The target is an RGS domain-containing protein from Tetrapoda, possibly a single domain of it.

Target sequence: MFTDGPMIYKTYLKTEHSDENIEFWLACEAYKKITSQRKRTYVARRLFTNYIQSQAPKEINIDSPVKKAIIRNMQEPTESCFDEAQRIVYMHMERDSYPRFLESKFYQQLKHRLQTGSNISSVR

Starting minibinder sequence: MSEEMRYAILAIGFLSRVLKRFGHPGSPKELRDAIDDFAVNLVELAIYMNSEDPEEKRKAQGYFERLKKMAVKLAALAEAEAAKQ

The two are predicted to dock like this:
């Protein structure tokens, strides 16, 4: 199953949109993979202070109810506590650029490479 | 697109594949810890990778270099575990 499509799309968006949206989206993908509650709490607070709290250096544009729900979860953050914010940021990025991204050679070439598993060699 | 951002995207895909197969309590503790540590450092890279501040750019480069070394270790641990299964 091709599960990296949204991530490839995020690479393309860097050239079209605000840096904080793609940064936050990528960080949330990594955050959700943390299993230790201690490490999850640390990272959640890093995301909160950089992207969520009022006057954060890279404050993302989300609705007040979404921000309040995140605040309530900061004492014992769950795996899913940023999911709605991530969806909103993705929606903002997708609305304007998605048709252009799907037609780009960048996406088509990257999609093929991800299907072969060749990405691990570039890590080195 | 910066080298750091391209790496972060590929790294998320790599981490997702490792988690799909080995992200369960039955996997060795060293492998599970390596997954978590990689994810934590990947978040830090994402936070700093587009910063214009010189100090934060140095942090991003540091996380980028660390993640490359961690990826080698994580891949080796995953391959060793796959050989047992």
């Amino acid at each position: 199953m091709f599960t990296d499509g949204p991530m490839i799309y995020k690479t393309y968006l860097k050239t079209e949109h605000s840096d904080e949206n793609i940064e936050f989206w990528l960080a949330c993908e990594a955050y959700k993979k943390i299993t230790s509650q201690r490490k999850r709490t640390y990272v959640a607070r890093r995301l909160f202070t950089n992207y969520i709290q009022s006057q954060a250096p890279k404050e993302i544009n989300i609705d007040s109810p979404v921000k309040k729900a995140i605040i309530r979860n900061m004492q014992e953050p769950t795996e899913s506590c940023f999911d709605e914010a991530q969806r909103i940021v993705y929606m903002h990025m997708e609305r304007d650029s998605y048709p252009r991204f799907l037609e780009s050679k960048f996406y088509q070439q990257l999609k093929h490479r991800l299907q072969t598993g060749s990405n691990i060699s570039s890590v080195r | 697109m910066s080298e750091e951002m391209r790496y972060a995207i590929l790294a998320i895909g790599f981490l997702s594949r490792v988690l799909k197969r080995f992200g369960h309590p039955g996997s060795p503790k060293e492998l599970r810890d390596a997954i978590d540590d990689f994810a934590v450092n990947l978040v830090e890279l994402a936070i700093y990778m587009n910063s214009e501040d010189p100090e934060e750019k140095r942090k991003a480069q540091g996380y980028f270099e660390r993640l490359k070394k961690m990826a080698v270790k994580l891949a080796a641990l995953a391959e060793a575990e796959a050989a047992k299964q």

Every structure here is a prediction, and every outcome is inferred from those structures rather than measured.

Q: What happens with Ile12Trp, in the binder's first helix?

A: It ranks far lower than the starting design. Ile12 rests against the target's Leu26 and Glu29. Tryptophan keeps both, reaches the target's Trp25 and hydrogen-bonds to Glu29, but the binder shifts. Its first helix picks up the target's Phe101, Phe106 and Leu110, while its Ser16 loses a hydrogen bond to the target's Lys33. The large ring probably cannot fit without displacing the binder.

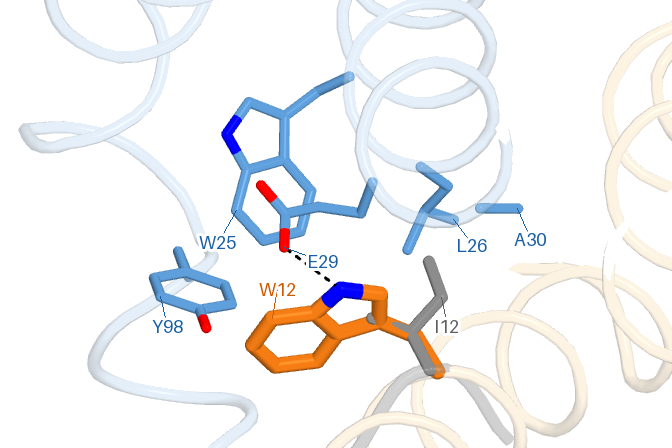
Ile12Trp is overlaid near the target's Trp25, Leu26 and Glu29, with the old side chain gray, the new one orange and target residues blue. In every panel, a dashed line is a polar contact in that particular model; the text counts only contacts that most of the models share.

Q: How does Ile12Val fare at the same position?

A: It ranks about level with the start, which remains the parent, the best design so far and the basis of each step. Valine keeps the contact with the target's Glu29 but no longer reaches Leu26, apparently at little cost.

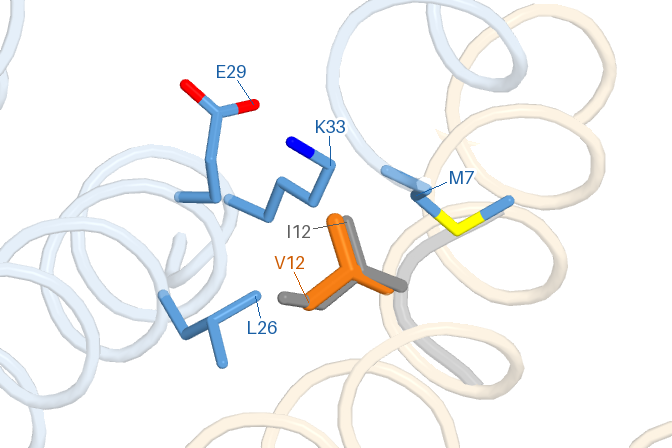
Ile12Val is shown with the target's Leu26, Glu29 and Lys33.

Q: What does Leu10Gly do in the first helix?

A: It outperforms the parent in silico and is carried forward. The change removes a hydrophobic side chain, but neither leucine nor glycine touches the target consistently, so the contacts do not explain the gain.

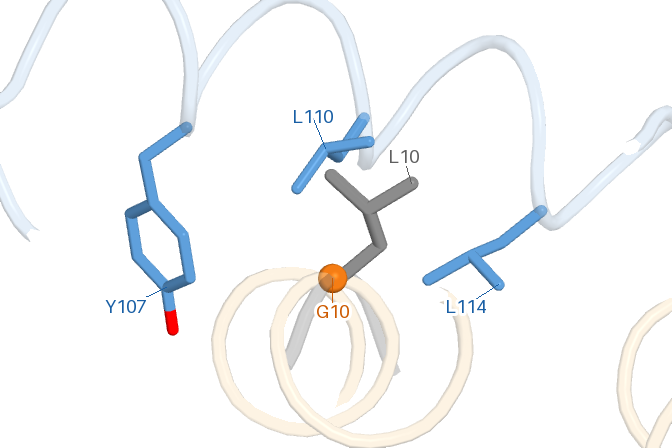
Leu10Gly is overlaid near the target's Tyr107, Leu110 and Leu114.

Q: What about Phe14Gln, a turn further along?

A: The ranking hardly moves, and the parent stays. Neither the aromatic ring nor the polar amide has a lasting partner on the target, which may be why either will do.

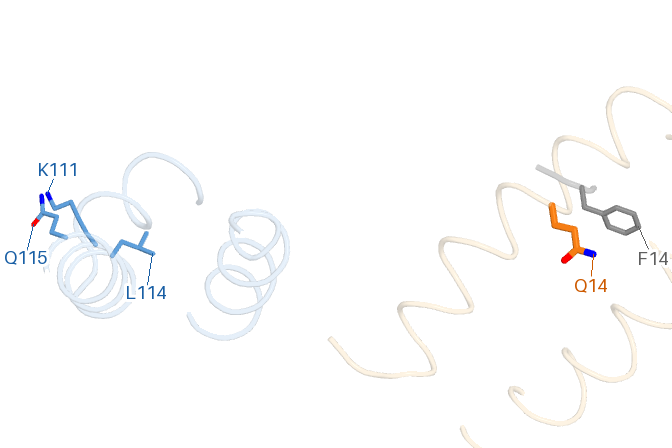
Phe14Gln is shown with the target's Lys111, Leu114 and Gln115.

Q: What comes of Asp36Thr, in the binder's second helix?

A: The variant ranks far lower and has no reliable predicted placement on the target. Asp36 lies against Ile34 and Thr35 in a target loop, hydrogen-bonding to the backbone of Thr35 and Ser36 and to the Thr35 side chain. A carboxylate is well suited to accepting such bonds, and neutral, branched threonine probably cannot reproduce them.

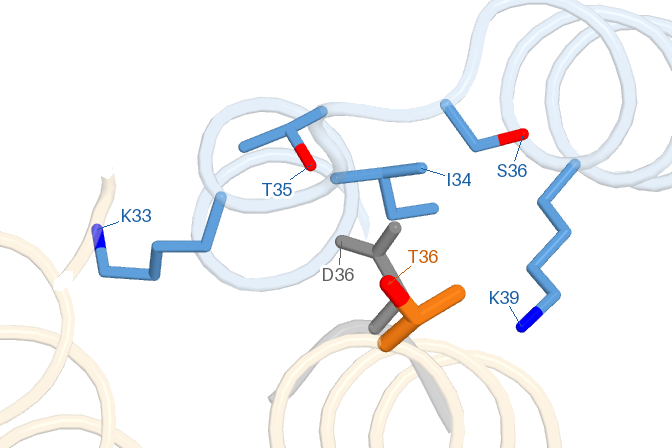
Asp36Thr is laid onto the parent's pose beside the target's Ile34, Thr35 and Ser36.

Q: How does Ala46His, late in the second helix, compare?

A: It underperforms the parent in silico by a wide margin. The alanine methyl group sits against the target's Ala27, whereas with histidine the binder's position becomes uncertain. A rigid, polar ring may be a poor match for this close, nonpolar contact.

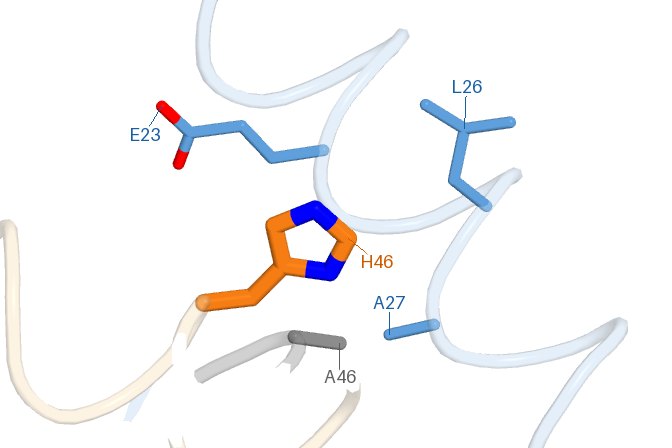
Ala46His is shown with the target's Glu23, Leu26 and Ala27.

Q: What is the effect of Ile9Leu, in the first helix?

A: Variant and parent rank about equally, so the change is not kept. Like isoleucine, leucine meets the target's Leu26, and it also reaches Lys10. The two isomers seem to serve this hydrophobic contact equally well.

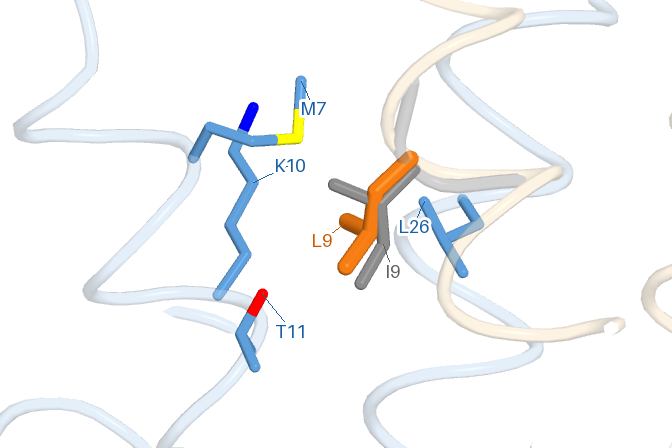
Ile9Leu is overlaid near the target's Lys10 and Leu26.

Q: Where does Leu19Ala, later in that helix, place the design?

A: It ranks higher and becomes the parent, with Gly10 retained. Both leucine and alanine touch the target's Lys33, so the differences lie elsewhere. The binder's Ile12, Leu15 and Ala39 now meet the target's Ala30, while its Val43 leaves Ala30 and its Ser16 loses the hydrogen bond to Lys33. The smaller side chain may let the binder settle more snugly against this target helix.

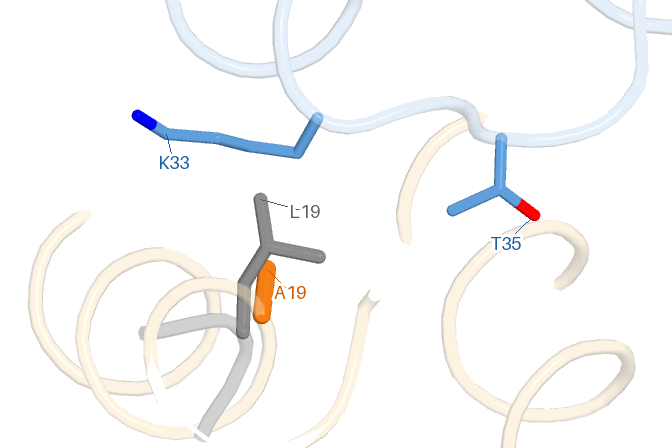
Leu19Ala is shown with the target's Lys33 and Thr35.

Q: What happens when the step is Ala46Ile?

A: The result is roughly a tie, and alanine stays. Isoleucine extends the contact from the target's Ala27 to Glu23 and Leu26. Meanwhile the binder's Leu42, Ile47 and Met49 part from the target's Ala30, Tyr51 and Glu23, respectively, so gains and losses may cancel. Since isoleucine is tolerated, histidine's difficulty probably involves shape or polarity more than size alone.

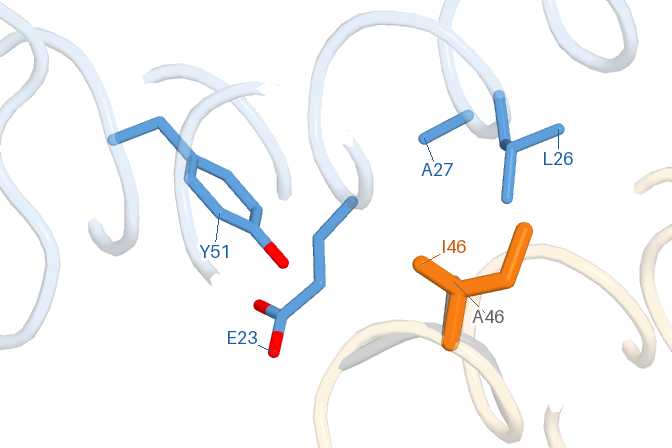
Ala46Ile is overlaid near the target's Glu23, Leu26, Ala27 and Tyr51.

Q: How does the design respond to Leu42Pro, in the second helix?

A: It ranks far below the parent, and no dependable complex is predicted. Leu42 leans on the target's Ala30. Proline lacks both leucine's reach and the backbone NH that a helix needs, so it likely distorts the helix bearing most of the interface.

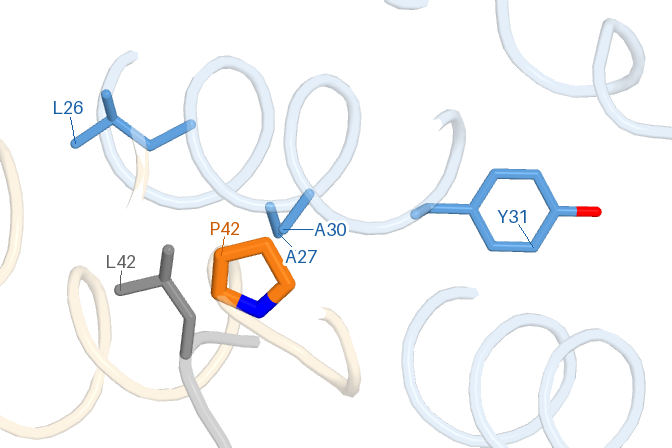
Leu42Pro is laid onto the parent's pose beside the target's Ala27 and Ala30.

Q: And Ala39Trp, a turn earlier?

A: This change underperforms heavily in silico. Ala39 fits against the target's Ala30 and Ile34. Tryptophan keeps these and adds Lys33, but the binder moves: its Ile9 loses the target's Leu26, and its Ile12 loses Glu29 and Ala30. The ring plausibly acts as a wedge that lifts the first helix away.

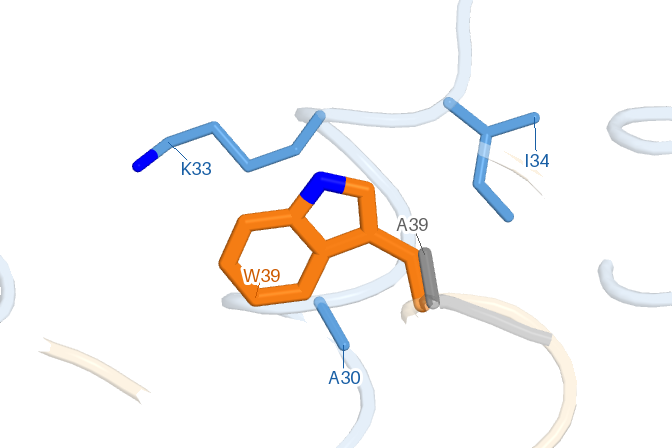
Ala39Trp is overlaid near the target's Ala30, Lys33 and Ile34.

Q: What does Asp36Tyr do, opposite the target loop?

A: It ranks far lower, leaving the binding arrangement unresolved. In the parent, Asp36 touches the target's Ile34, Thr35 and Lys39 and hydrogen-bonds to Thr35 and Ser36. Bulky tyrosine and small threonine both fare poorly, which points to the lost carboxylate as the likely cause.

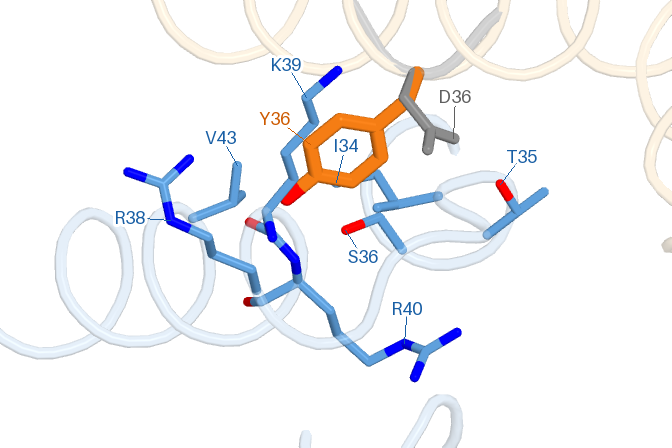
Asp36Tyr is laid onto the parent's pose beside the target's Thr35, Ser36 and Lys39.

Q: Back in the first helix, how does Ile12Leu fare?

A: It performs much like the parent and is not adopted. Leucine holds on to the target's Leu26 and Glu29 but gives up Ala30, and the binder shifts. Taken with valine and tryptophan, this suggests that the position accepts a range of moderate aliphatic side chains.

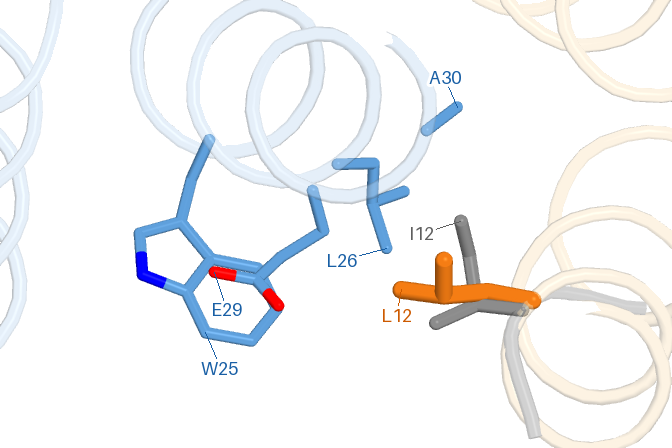
Ile12Leu is overlaid near the target's Leu26, Glu29 and Ala30.

Q: What follows from Asp33Glu, in the second helix?

A: The rank is essentially unchanged, and the parent stands. Either acid only grazes the target's Lys39, so extra length with the same charge seems to matter little.

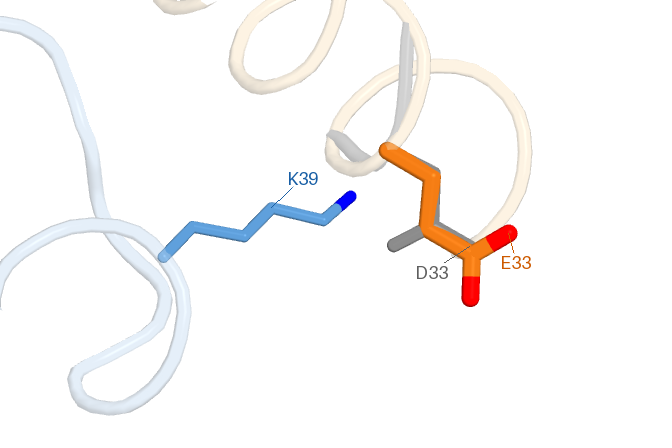
Asp33Glu is overlaid near the target's Lys39.

Q: What about Val40Lys, in the middle of that helix?

A: In silico it underperforms by a large margin. Val40 nestles among the target's Lys39, Tyr42 and Val43, while the lysine variant finds no convincing placement. A long, positive side chain probably suits neither this largely nonpolar patch nor the like charge of Lys39.

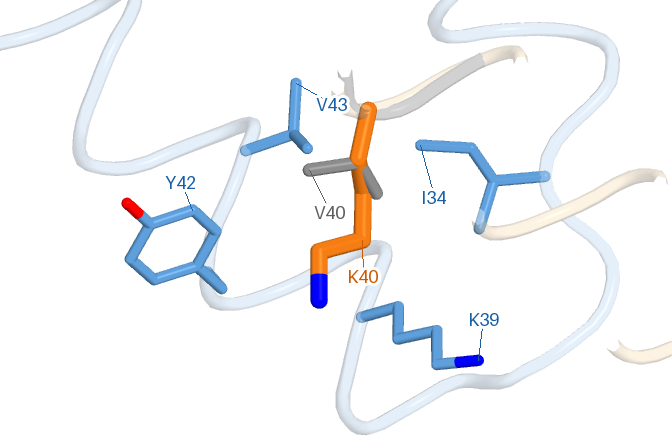
Val40Lys is laid onto the parent's pose beside the target's Lys39, Tyr42 and Val43.

Q: How does Val72Pro, in the binder's third helix, turn out?

A: It ranks alongside the parent without replacing it. Neither residue makes regular contact with the target. Proline usually strains a helix, but here any distortion may be too remote from the interface to register.

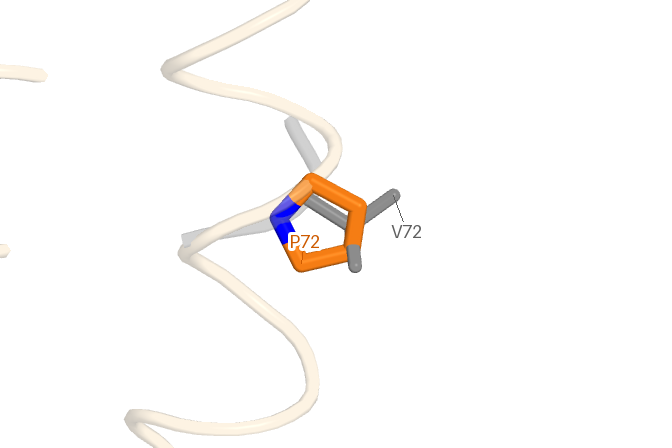
Val72Pro is overlaid with no target residue close enough to draw.

Q: What does Asn50Gly do in the loop after the second helix?

A: It makes no clear difference, and asparagine stays. Asn50 touches the target's Asp19 and Glu23 and hydrogen-bonds to the latter, while glycine keeps a backbone hydrogen bond with Glu23. The binder's Met49 loses Glu23, but its Ala46 gains a backbone hydrogen bond with the target's Tyr51. These backbone bonds may offset the missing side chain.

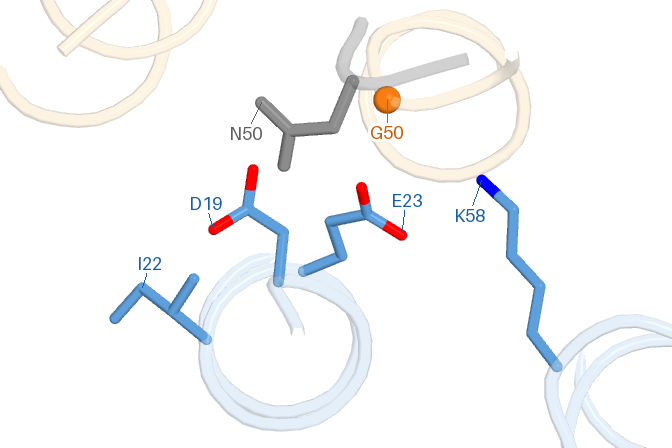
Asn50Gly is shown with the target's Asp19 and Glu23.

Q: Where does Ala39Phe, in the second helix, rank?

A: Lower than the parent, though the drop is smaller than with tryptophan. Phenylalanine keeps the target's Ala30 but trades Ile34 for Lys33. The binder's Leu15 loses Ala30 and Lys33, while its Ile9 and Val40 gain the target's Leu110 and Ile34, respectively. Again, a ring seems to crowd a space suited to alanine.

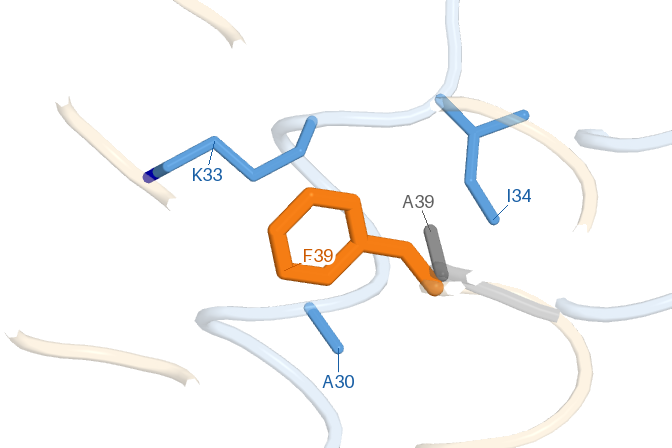
Ala39Phe is overlaid near the target's Ala30, Lys33 and Ile34.

Q: What is the result of Ile9Phe, in the first helix?

A: It is on a par with the parent, which is retained. Phenylalanine preserves the contact with the target's Leu26 and adds Ile22. As with leucine here, the extra reach brings no evident benefit.

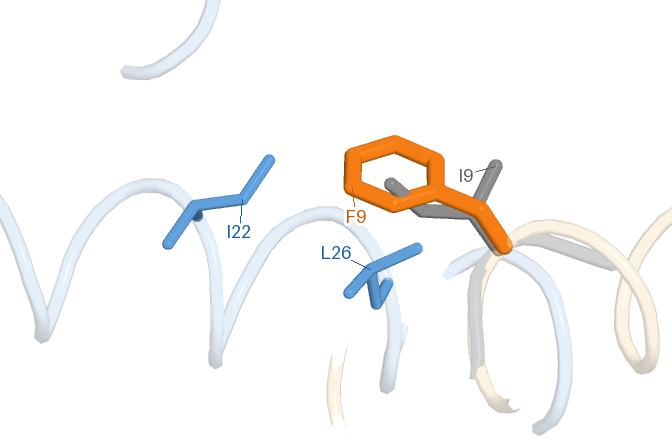
Ile9Phe is shown with the target's Ile22 and Leu26.

Q: Which design is best overall?

A: The one combining Leu10Gly and Leu19Ala. It ranks far higher than the start, and its interface is predicted with confidence.

Final sequence: MSEEMRYAIGAIGFLSRVAKRFGHPGSPKELRDAIDDFAVNLVELAIYMNSEDPEEKRKAQGYFERLKKMAVKLAALAEAEAAKQ

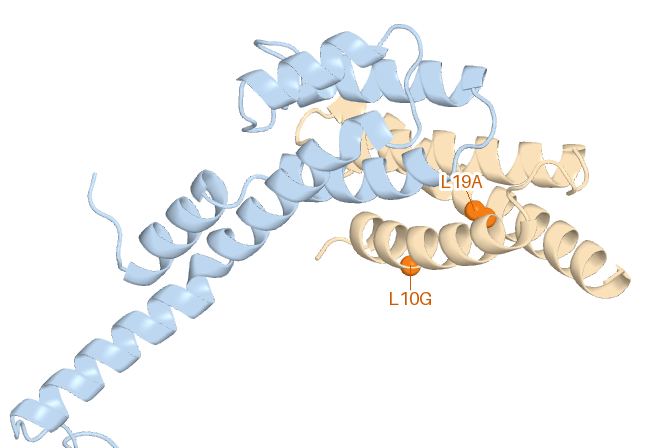
The final complex has the target in pale blue and the binder in pale orange, with orange spheres marking Leu10Gly and Leu19Ala.

Q: What does this target want from a binder?

A: The predictions favor an interface carried by the binder's second helix. That means aspartate at 36 to hydrogen-bond with the target's Thr35 and Ser36, a compact hydrophobic residue at 40 against Tyr42 and Val43, and a helix-friendly one such as leucine at 42 against Ala30. The modelled interface also has salt bridges from the binder's Asp37 and Glu44 to the target's Lys39 and Arg46, and nonpolar contacts from the binder's Val43 and Ile47, though no step varies these.

Alanine is favored at binder positions 19 and 39, near the target's Lys33 and Ala30, and glycine at 10 for reasons that remain unclear. Position 12 accepts moderate aliphatic side chains, 9 takes aliphatic ones or phenylalanine, and 46 takes alanine or isoleucine. The predictions argue against losing the carboxylate at 36, and against tryptophan at 12, aromatic rings at 39, lysine at 40, proline at 42 and histidine at 46.